The surface to be recognized here belongs to a zinc-responsive transcriptional regulator from Pirellulaceae, and it poses a mixed chemical problem. Greasy side chains (L16, F24, L25, F63, V67) lie among acidic ones (D23, E60, E68) and basic ones (K64, R70). A binder must cover the first group without stranding a charge, and meet the others with opposite charge or a hydrogen bond.

Target sequence: MSVDERQAKPRFIDMLRVGEAADFLGVCKETLRNWDRSGKLVPKRNPVTGYRYYKQEDLERFFKKVVEERGDA

The starting binder is a 77-residue helical miniprotein.

Starting binder sequence: SVEEEIEEALRDFRERLRRLRSRDEMISFFFAEQRRYFRRFQERIRRDPRGRRRYRRQFRRLLREMQRLLFAALAQQ

Folding the sequences together gives this model.
């Protein structure tokens, strides 16, 4: 398998497969799977290949909410 | 060396972060730096795929430390 499926979609350089998204956020793949199952952060799917991917902007927006929710009292 | 690169990056990140006063500025700065280092990490893998595990470990370490510094700064708001 190629390193990441992101390289298979040159049109959108900021489209990240699950492994790349995990690296970007600094979490494990299982964390992403848990968020997917709970509906907190659901990946998009390539309608032809079925591969899951995340837009980098969506990851940033989601993580910003996590940071803000952790916030200080 | 890699250790020196990480230490320099964190020193720079900490100094620039300390000059920001709002939560929005701190968060925006963090993501700008995260994006910059993530792209460098991916380019290193592209140029040298044999080092992928090493580069991933280095990037994740840098990211973890930057996150710790961000959360510490936000807690002082």
């Amino acid at each position: 398998m190629s390193v990441d499926e992101r390289q298979a979609k040159p049109r959108f350089i900021d489209m990240l497969r699950v492994g790349e998204a995990a690296d970007f956020l600094g979490v494990c793949k299982e964390t992403l799977r848990n968020w997917d199952r709970s509906g907190k952060l659901v990946p998009k799917r390539n309608p032809v290949t079925g591969y899951r991917y995340y837009k980098q902007e969506d990851l940033e927006r989601f993580f910003k909410k996590v940071v803000e929710e952790r916030g200080d009292a | 060396s890699v250790e020196e690169e990480i230490e320099e990056a964190l020193r720079d990140f900490r100094e620039r972060l300390r000059r920001l006063r709002s939560r929005d500025e701190m968060i925006s700065f963090f993501f700008a730096e995260q994006r910059r280092y993530f792209r460098r990490f991916q380019e290193r893998i592209r140029r040298d795929p044999r080092g992928r595990r090493r580069y991933r470990r280095q990037f994740r370490r840098l990211l973890r430390e930057m996150q710790r510094l961000l959360f510490a700064a936000l807690a002082q708001q």

Its helix 2 presents I27, F30, F31, Q34, R35, F38 and F41 to the target, while helix 3 adds R56, R60, L63, Q67 and F71. Every structure and every change in binding described here comes from a computational model judging predicted interfaces, not from an experiment. Each variant is compared with the parent, the best design so far.

## Variant 1: F38M

It is through F38M that the binder is modified, and its predicted affinity for the target falls sharply. The parent stands. In helix 2, the binder's F38 packs against L16, D23 and F24 of the target. With methionine there, the model no longer settles on a trustworthy placement, so no new contacts can be read. A likely reason is that methionine, though greasy, lacks the flat aromatic ring that F38 offers to F24.

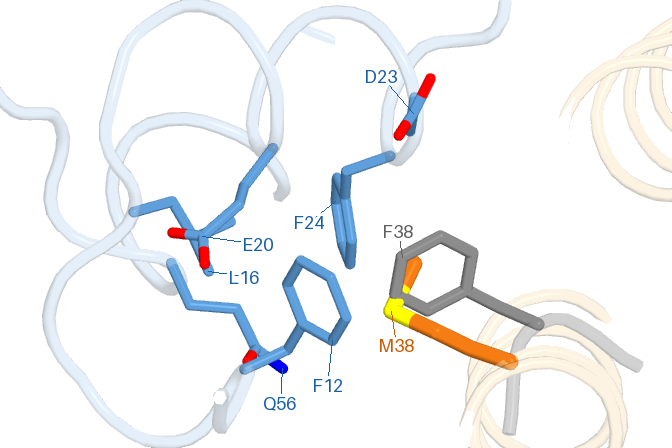
Close-up of F38M, with the old side chain in gray, the new one in orange and target residues F12, L16, E20, D23, F24 and Q56 in blue. Here and below, any dashes link polar atoms that lie close in one sampled model; the text goes by what most predictions agree on, which may be fewer bonds.

## Variant 2: F31Y

For the F31Y variant, the predicted binding affinity declines by a wide margin, and the parent is kept. F31, also in helix 2, packs on the target's E60, F63 and K64. Tyrosine keeps the ring and adds a hydroxyl group, yet the predicted complex loses its definition and the new contacts cannot be trusted. Perhaps the extra polar group is poorly accommodated where the plain ring fitted.

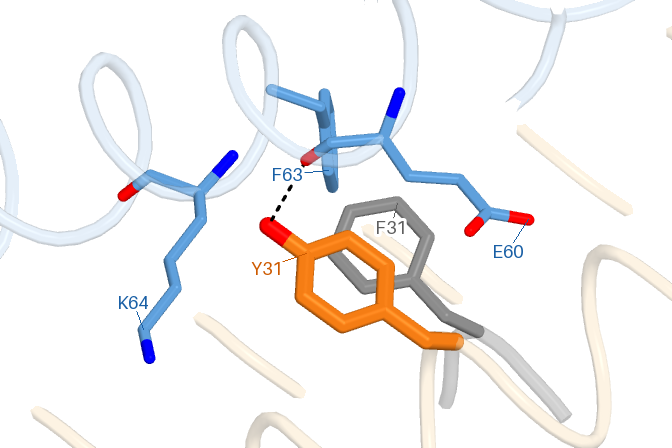
Close-up of F31Y, with target residues E60, F63 and K64.

## Variant 3: S28E + Q42L + L63R

If S28E + Q42L + L63R is engineered into this binder, the model expects the target to find it a tighter partner. All three changes are carried forward into a new parent. In helix 2, S28 has no steady contact, whereas E28 forms a salt bridge with the target's K64; Q42 only grazes L16 and E20, whereas L42 packs on I13. In helix 3, L63 packs on L25, and R63 instead hydrogen-bonds to the backbone of F24 and L25 while packing on F24, L25 and G26. Q67 gives up its own hydrogen bond to L25. Opposite charges meeting at K64 plausibly help, but the three contributions cannot be separated.

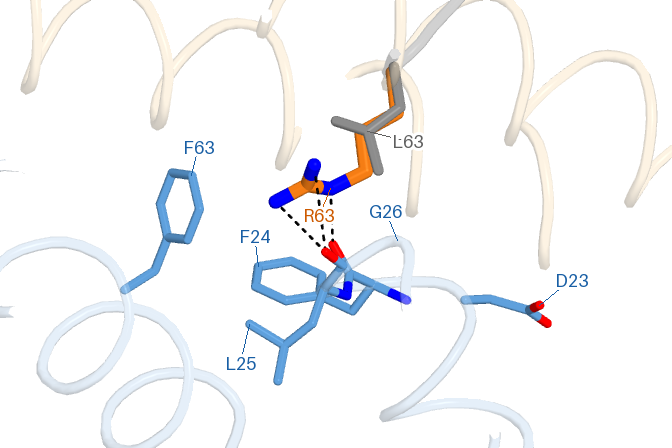
Close-up of L63R, with target residues D23, F24, L25, G26 and F63.

## Variant 4: F38V

When you put F38V into the binder, predicted affinity for the target falls sharply, so F38 stays in the parent. The phenylalanine now packs on E20 as well as L16, D23 and F24. Valine leaves the model without a dependable pose. It is much smaller than phenylalanine and has no ring, so it probably cannot fill the same space.

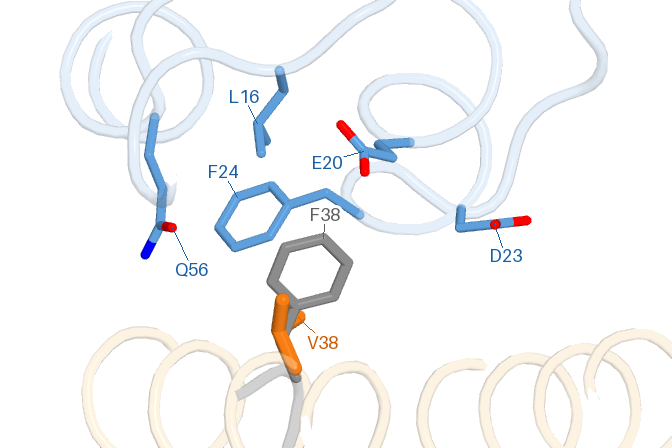
Close-up of F38V, with the variant laid onto the earlier design's pose and target residues L16, E20, D23, F24 and Q56.

## Variant 5: Q34H

It is through Q34H that the binder is modified, and its predicted affinity for the target rises. H34 joins the parent. This helix 2 position hydrogen-bonds to the backbone of the target's F24 and packs on its side chain, and histidine does both just as glutamine did. The differences lie elsewhere: R23 gains a hydrogen bond to the backbone of E68, F38 reaches Q56, and I27 loses its packing on K64. The binder's D24 also no longer sits close to E68, and relief from that like-charge approach may contribute.

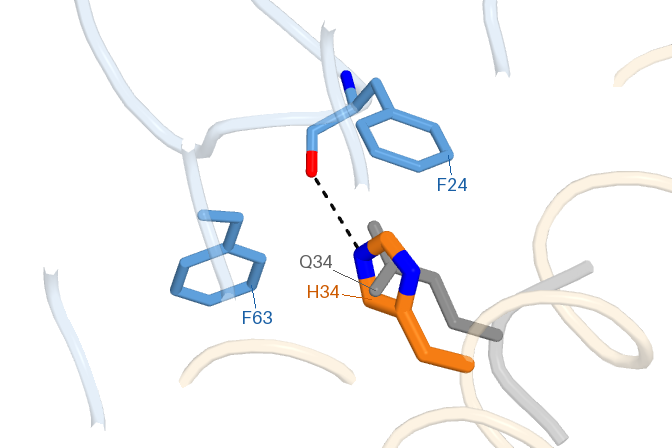
Close-up of Q34H, with target residues F24 and F63.

## Variant 6: R63Y

For the R63Y variant, the predicted binding affinity declines, and by a large amount. R63 remains in the parent. There it hydrogen-bonds to the backbone of F24 and L25 and packs on F24, L25, G26 and F63. Y63 keeps the bond to L25 and packs on L25 and G26, but its contacts with F24 and F63 are gone. R23 and F38 lose contacts too. The bulky ring is probably a poorer match for this stretch of exposed backbone than a slender polar chain.

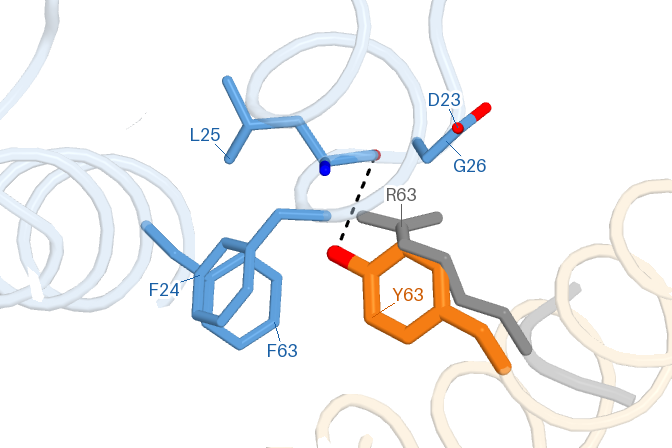
Close-up of R63Y, with target residues D23, F24, L25, G26 and F63.

## Variant 7: F71R

If F71R is engineered into this binder, the model expects the target to find it a much looser partner. The parent is unchanged. Near the end of helix 3, F71 packs on the target's V67 and R70. Arginine gives up that packing and brings its positive charge close to R70, also positive. Repulsion between the two is a reasonable explanation, and contacts made by R23 and I27 disappear as well.

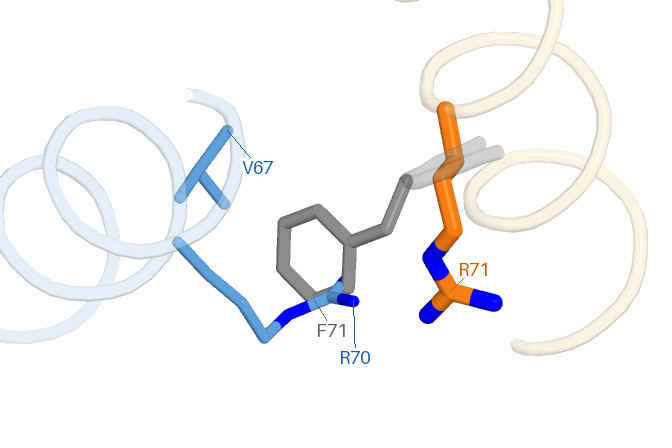
Close-up of F71R, with target residues V67 and R70.

## Variant 8: F31L + R63L + F71R

When you put F31L + R63L + F71R into the binder, predicted affinity for the target falls sharply, and none of the three is kept. L31 holds on to E60 but loses F63, K64 and V67. L63 makes only faint contact around D23 to G26, without the hydrogen bonds of R63, while R71 still packs on V67. F71R alone already brings a large predicted loss, so it may account for much of this one; the shares of the two leucines remain unknown.

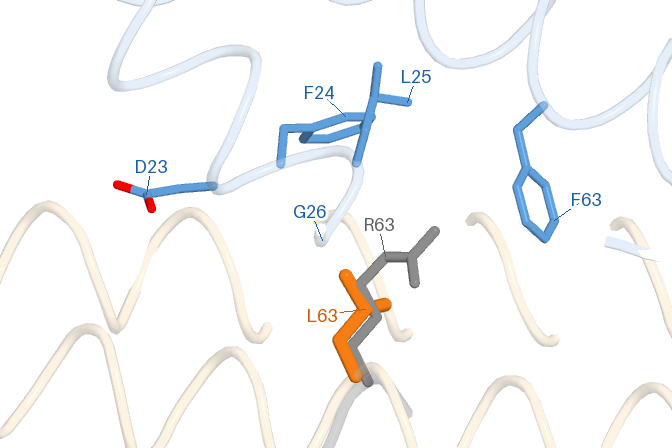
Close-up of R63L, with target residues D23, F24, L25, G26 and F63.

## Variant 9: F30L

It is through F30L that the binder is modified, and its predicted affinity for the target falls a long way. F30 stays in the parent. This helix 2 side chain packs on the target's F63, whereas L30 makes only slight contact with F63 and V67. Nearby, F31 and R35 lose their packing on E60, and F38 loses Q56. Leucine is smaller and not aromatic, so it probably covers F63 less well.

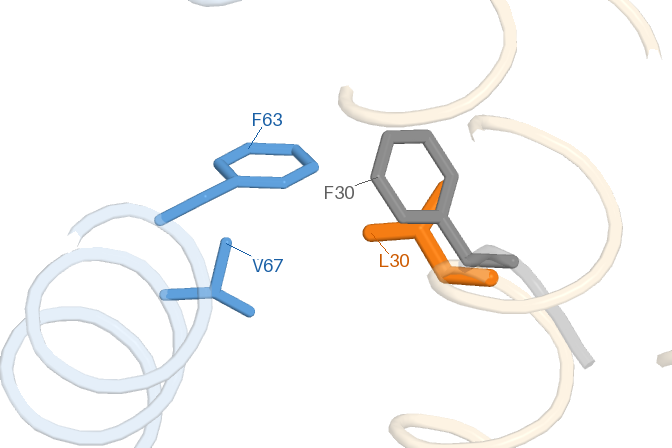
Close-up of F30L, with target residues F63 and V67.

## Variant 10: R23K

For the R23K variant, the predicted binding affinity holds steady, and the parent keeps its arginine. At the start of helix 2, R23 hydrogen-bonds to the backbone of the target's E68 and packs on G71. K23 hydrogen-bonds to the backbone of G71 instead. Both side chains are long and positively charged, which may be why one substitutes for the other.

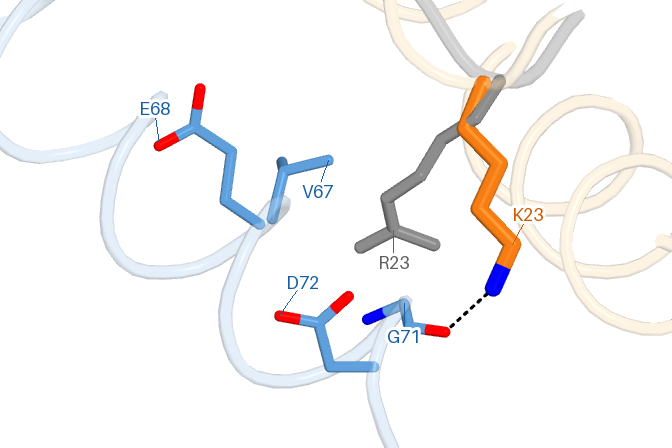
Close-up of R23K, with target residues V67, E68, G71 and D72.

## Variant 11: Q67R

If Q67R is engineered into this binder, the model expects the target to find it a far looser partner. Q67 is retained. From helix 3, it packs on the target's F63, while R67 finds no steady contact at all. I27, F31 and F38 also lose contacts, though R63 gains a hydrogen bond to the backbone of D23. A longer, charged side chain is probably ill suited to lying beside a greasy ring.

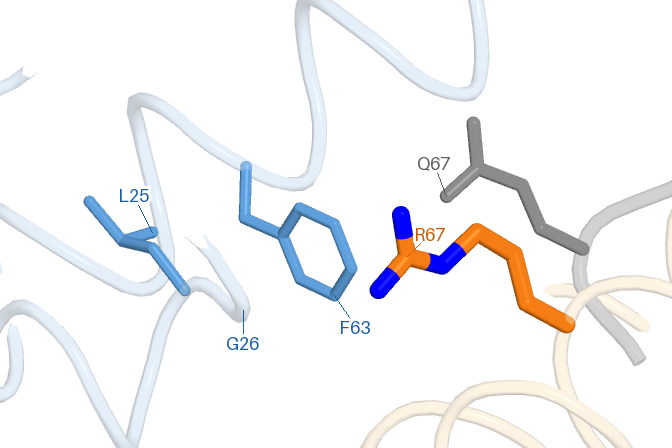
Close-up of Q67R, with target residues L25, G26 and F63.

## Variant 12: F30M + R35K + R56L

When you put F30M + R35K + R56L into the binder, predicted affinity for the target falls sharply, and the parent stands. In it, F30 packs on F63, R35 forms a salt bridge with E60, and R56 forms one with D23. The variant has no reliable predicted pose, so the fate of these contacts is unknown. Leucine at 56 has no charge to pair with D23, which may matter, but the combination does not show which change does the damage.

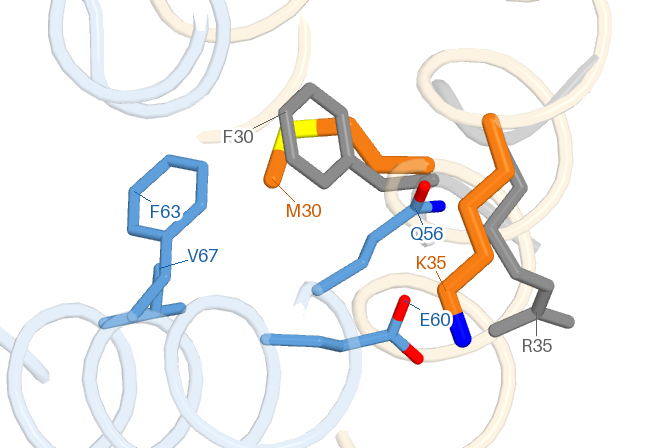
Close-up of F30M and R35K, with the variant laid onto the earlier design's pose and target residues Q56, E60, F63 and V67.

## Variant 13: F59H

It is through F59H that the binder is modified, and its predicted affinity for the target falls markedly. F59 stays. This helix 3 residue only grazes the target's D23, and so does H59, so the local contacts do not explain the size of the loss. R23 loses its contacts with E68 and G71, and F38 loses Q56, but why a change at 59 should bring this about is unclear.

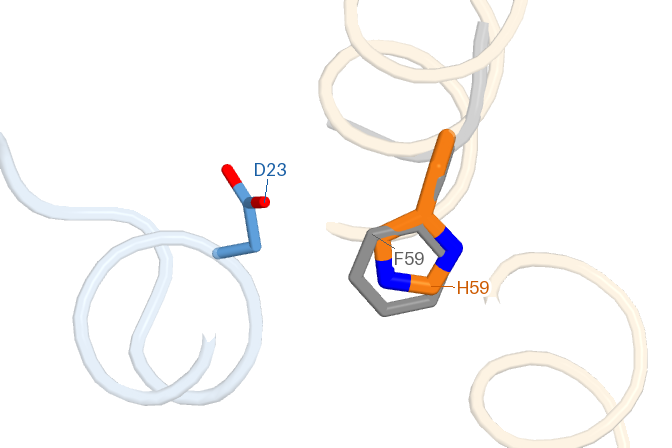
Close-up of F59H, with the old binder laid onto the new pose and target residue D23.

## Variant 14: H34F + R63Q + L74E

For the H34F + R63Q + L74E variant, the predicted binding affinity declines steeply, and the parent goes on unaltered. F34 still packs on the target's F24 but cannot make H34's hydrogen bond to its backbone. Q63 keeps a bond to the backbone of F24 and loses the rest of R63's contacts. E74 drops the slight touch that L74 had on V67. The lost bond at 34 is a plausible factor, though the three changes are not separated here.

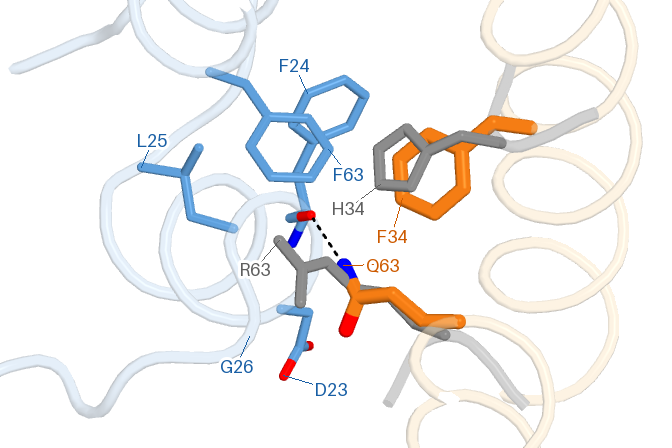
Close-up of H34F and R63Q, with target residues D23, F24, L25, G26 and F63.

## Variant 15: I27M + F31E + R60T

If I27M + F31E + R60T is engineered into this binder, the model expects the target to find it a looser partner. None of the changes is adopted. M27 packs more widely than I27, reaching F63 and K64 as well as V67. E31 gives up the packing of F31 and sits close to E60, acid beside acid. T60 loses R60's salt bridge with D23 and its hydrogen bonds to the backbone of A22 and V27. Repulsion at E60 probably contributes, but the loss belongs to the set.

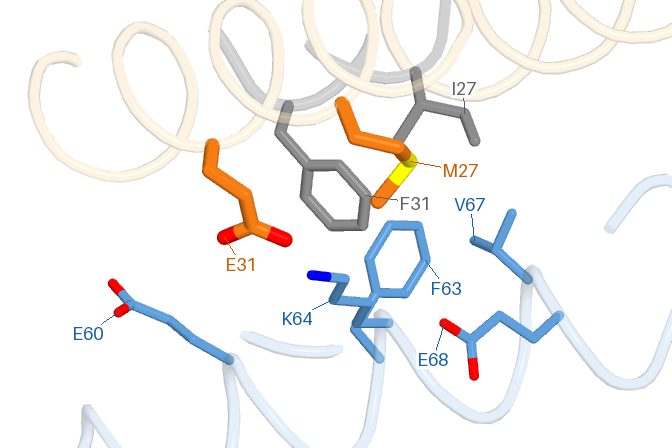
Close-up of I27M and F31E, with target residues E60, F63, K64, V67 and E68.

## Variant 16: I27L + R56K + Q67L

When you put I27L + R56K + Q67L into the binder, predicted affinity for the target holds, and the parent is kept. L27 packs on E68 rather than V67, and L67 packs on V67 rather than F63. K56 keeps both the packing and the salt bridge with D23, as expected of another positive side chain. E28 loses its salt bridge with K64, while R23 gains one with D72. Gains and losses may offset one another.

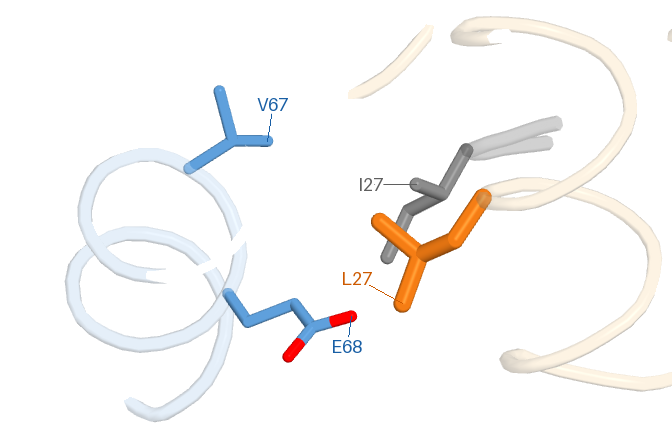
Close-up of I27L, with target residues V67 and E68.

## Variant 17: R60T

It is through R60T that the binder is modified, and its predicted affinity for the target holds steady. The parent retains R60. In helix 3, R60 forms a salt bridge with D23 and hydrogen bonds to the backbone of A22 and V27; T60 has no steady contact. R63 also loses its bonds to F24 and L25, while R35 gains packing on F12. The contacts do not explain why so much can go at so little predicted cost.

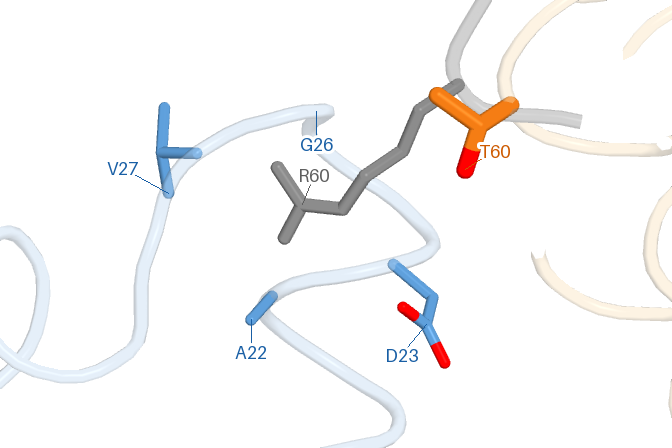
Close-up of R60T, with target residues A22, D23, G26 and V27.

## Variant 18: R63Q

For the R63Q variant, the predicted binding affinity improves, and Q63 enters the parent. R63 bonds to the backbone of F24 and L25 and packs from F24 to G26 and on F63. Q63 drops that packing but hydrogen-bonds to the backbone of D23 and F24. R23 gains a bond to the backbone of G71 and a salt bridge with D72. An uncharged polar side chain may suit this spot because it can bond to the backbone without placing a charge there. The result also suggests that R63Q was not, by itself, the fault in H34F + R63Q + L74E.

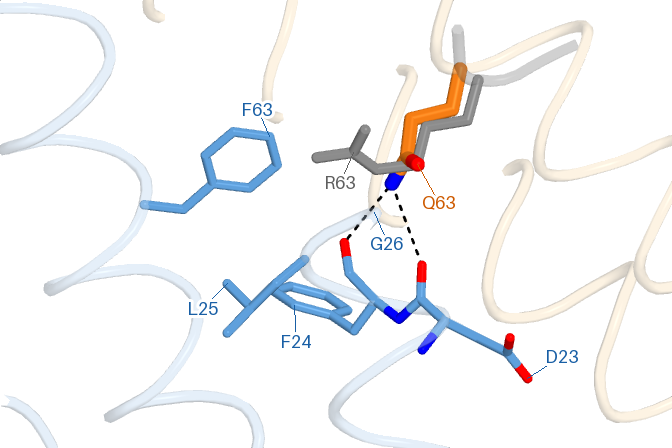
Close-up of R63Q, with target residues D23, F24, L25, G26 and F63.

## The resulting design

The best design overall is this last parent, which carries S28E, Q34H, Q42L and L63Q relative to the start. Its predicted affinity is far better than the starting binder's, and its modelled interface is confident.

Final binder sequence: SVEEEIEEALRDFRERLRRLRSRDEMIEFFFAEHRRYFRRFLERIRRDPRGRRRYRRQFRRLQREMQRLLFAALAQQ

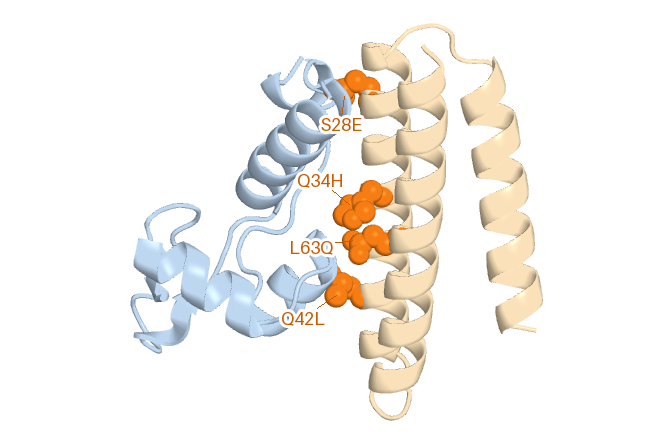
The whole final complex, with the target in pale blue, the binder in pale orange and the side chains that differ from the start as orange spheres.

## What this target wants from a binder

The predictions favor an aromatic core on helix 2. Phenylalanine at 38, against L16, D23 and F24, outdoes methionine and valine; at 30, against F63, it outdoes leucine; at 31, against E60, F63, K64 and V67, it outdoes tyrosine. On helix 3, F71 belongs beside V67 and R70, where arginine is costly. F59 is also worth keeping, for reasons the contacts do not reveal.

Around that core, the exposed backbone near F24 favors polar side chains: histidine over glutamine at 34, and glutamine over arginine, with tyrosine far behind, at 63. Position 67 accepts glutamine but not arginine, and leucine there is tolerated within a neutral combination.

Charge should complement the target. Arginine or lysine serves at 23, near E68, G71 and D72. A positive residue at 56 suits D23, though it was varied only in combinations. E28 can pair with K64, but its separate value is untested, as is that of L42. R60 appears replaceable despite its many contacts. What to avoid is smaller or more polar substitutes in the aromatic core, a positive charge beside R70 and, more tentatively, an acid beside E60.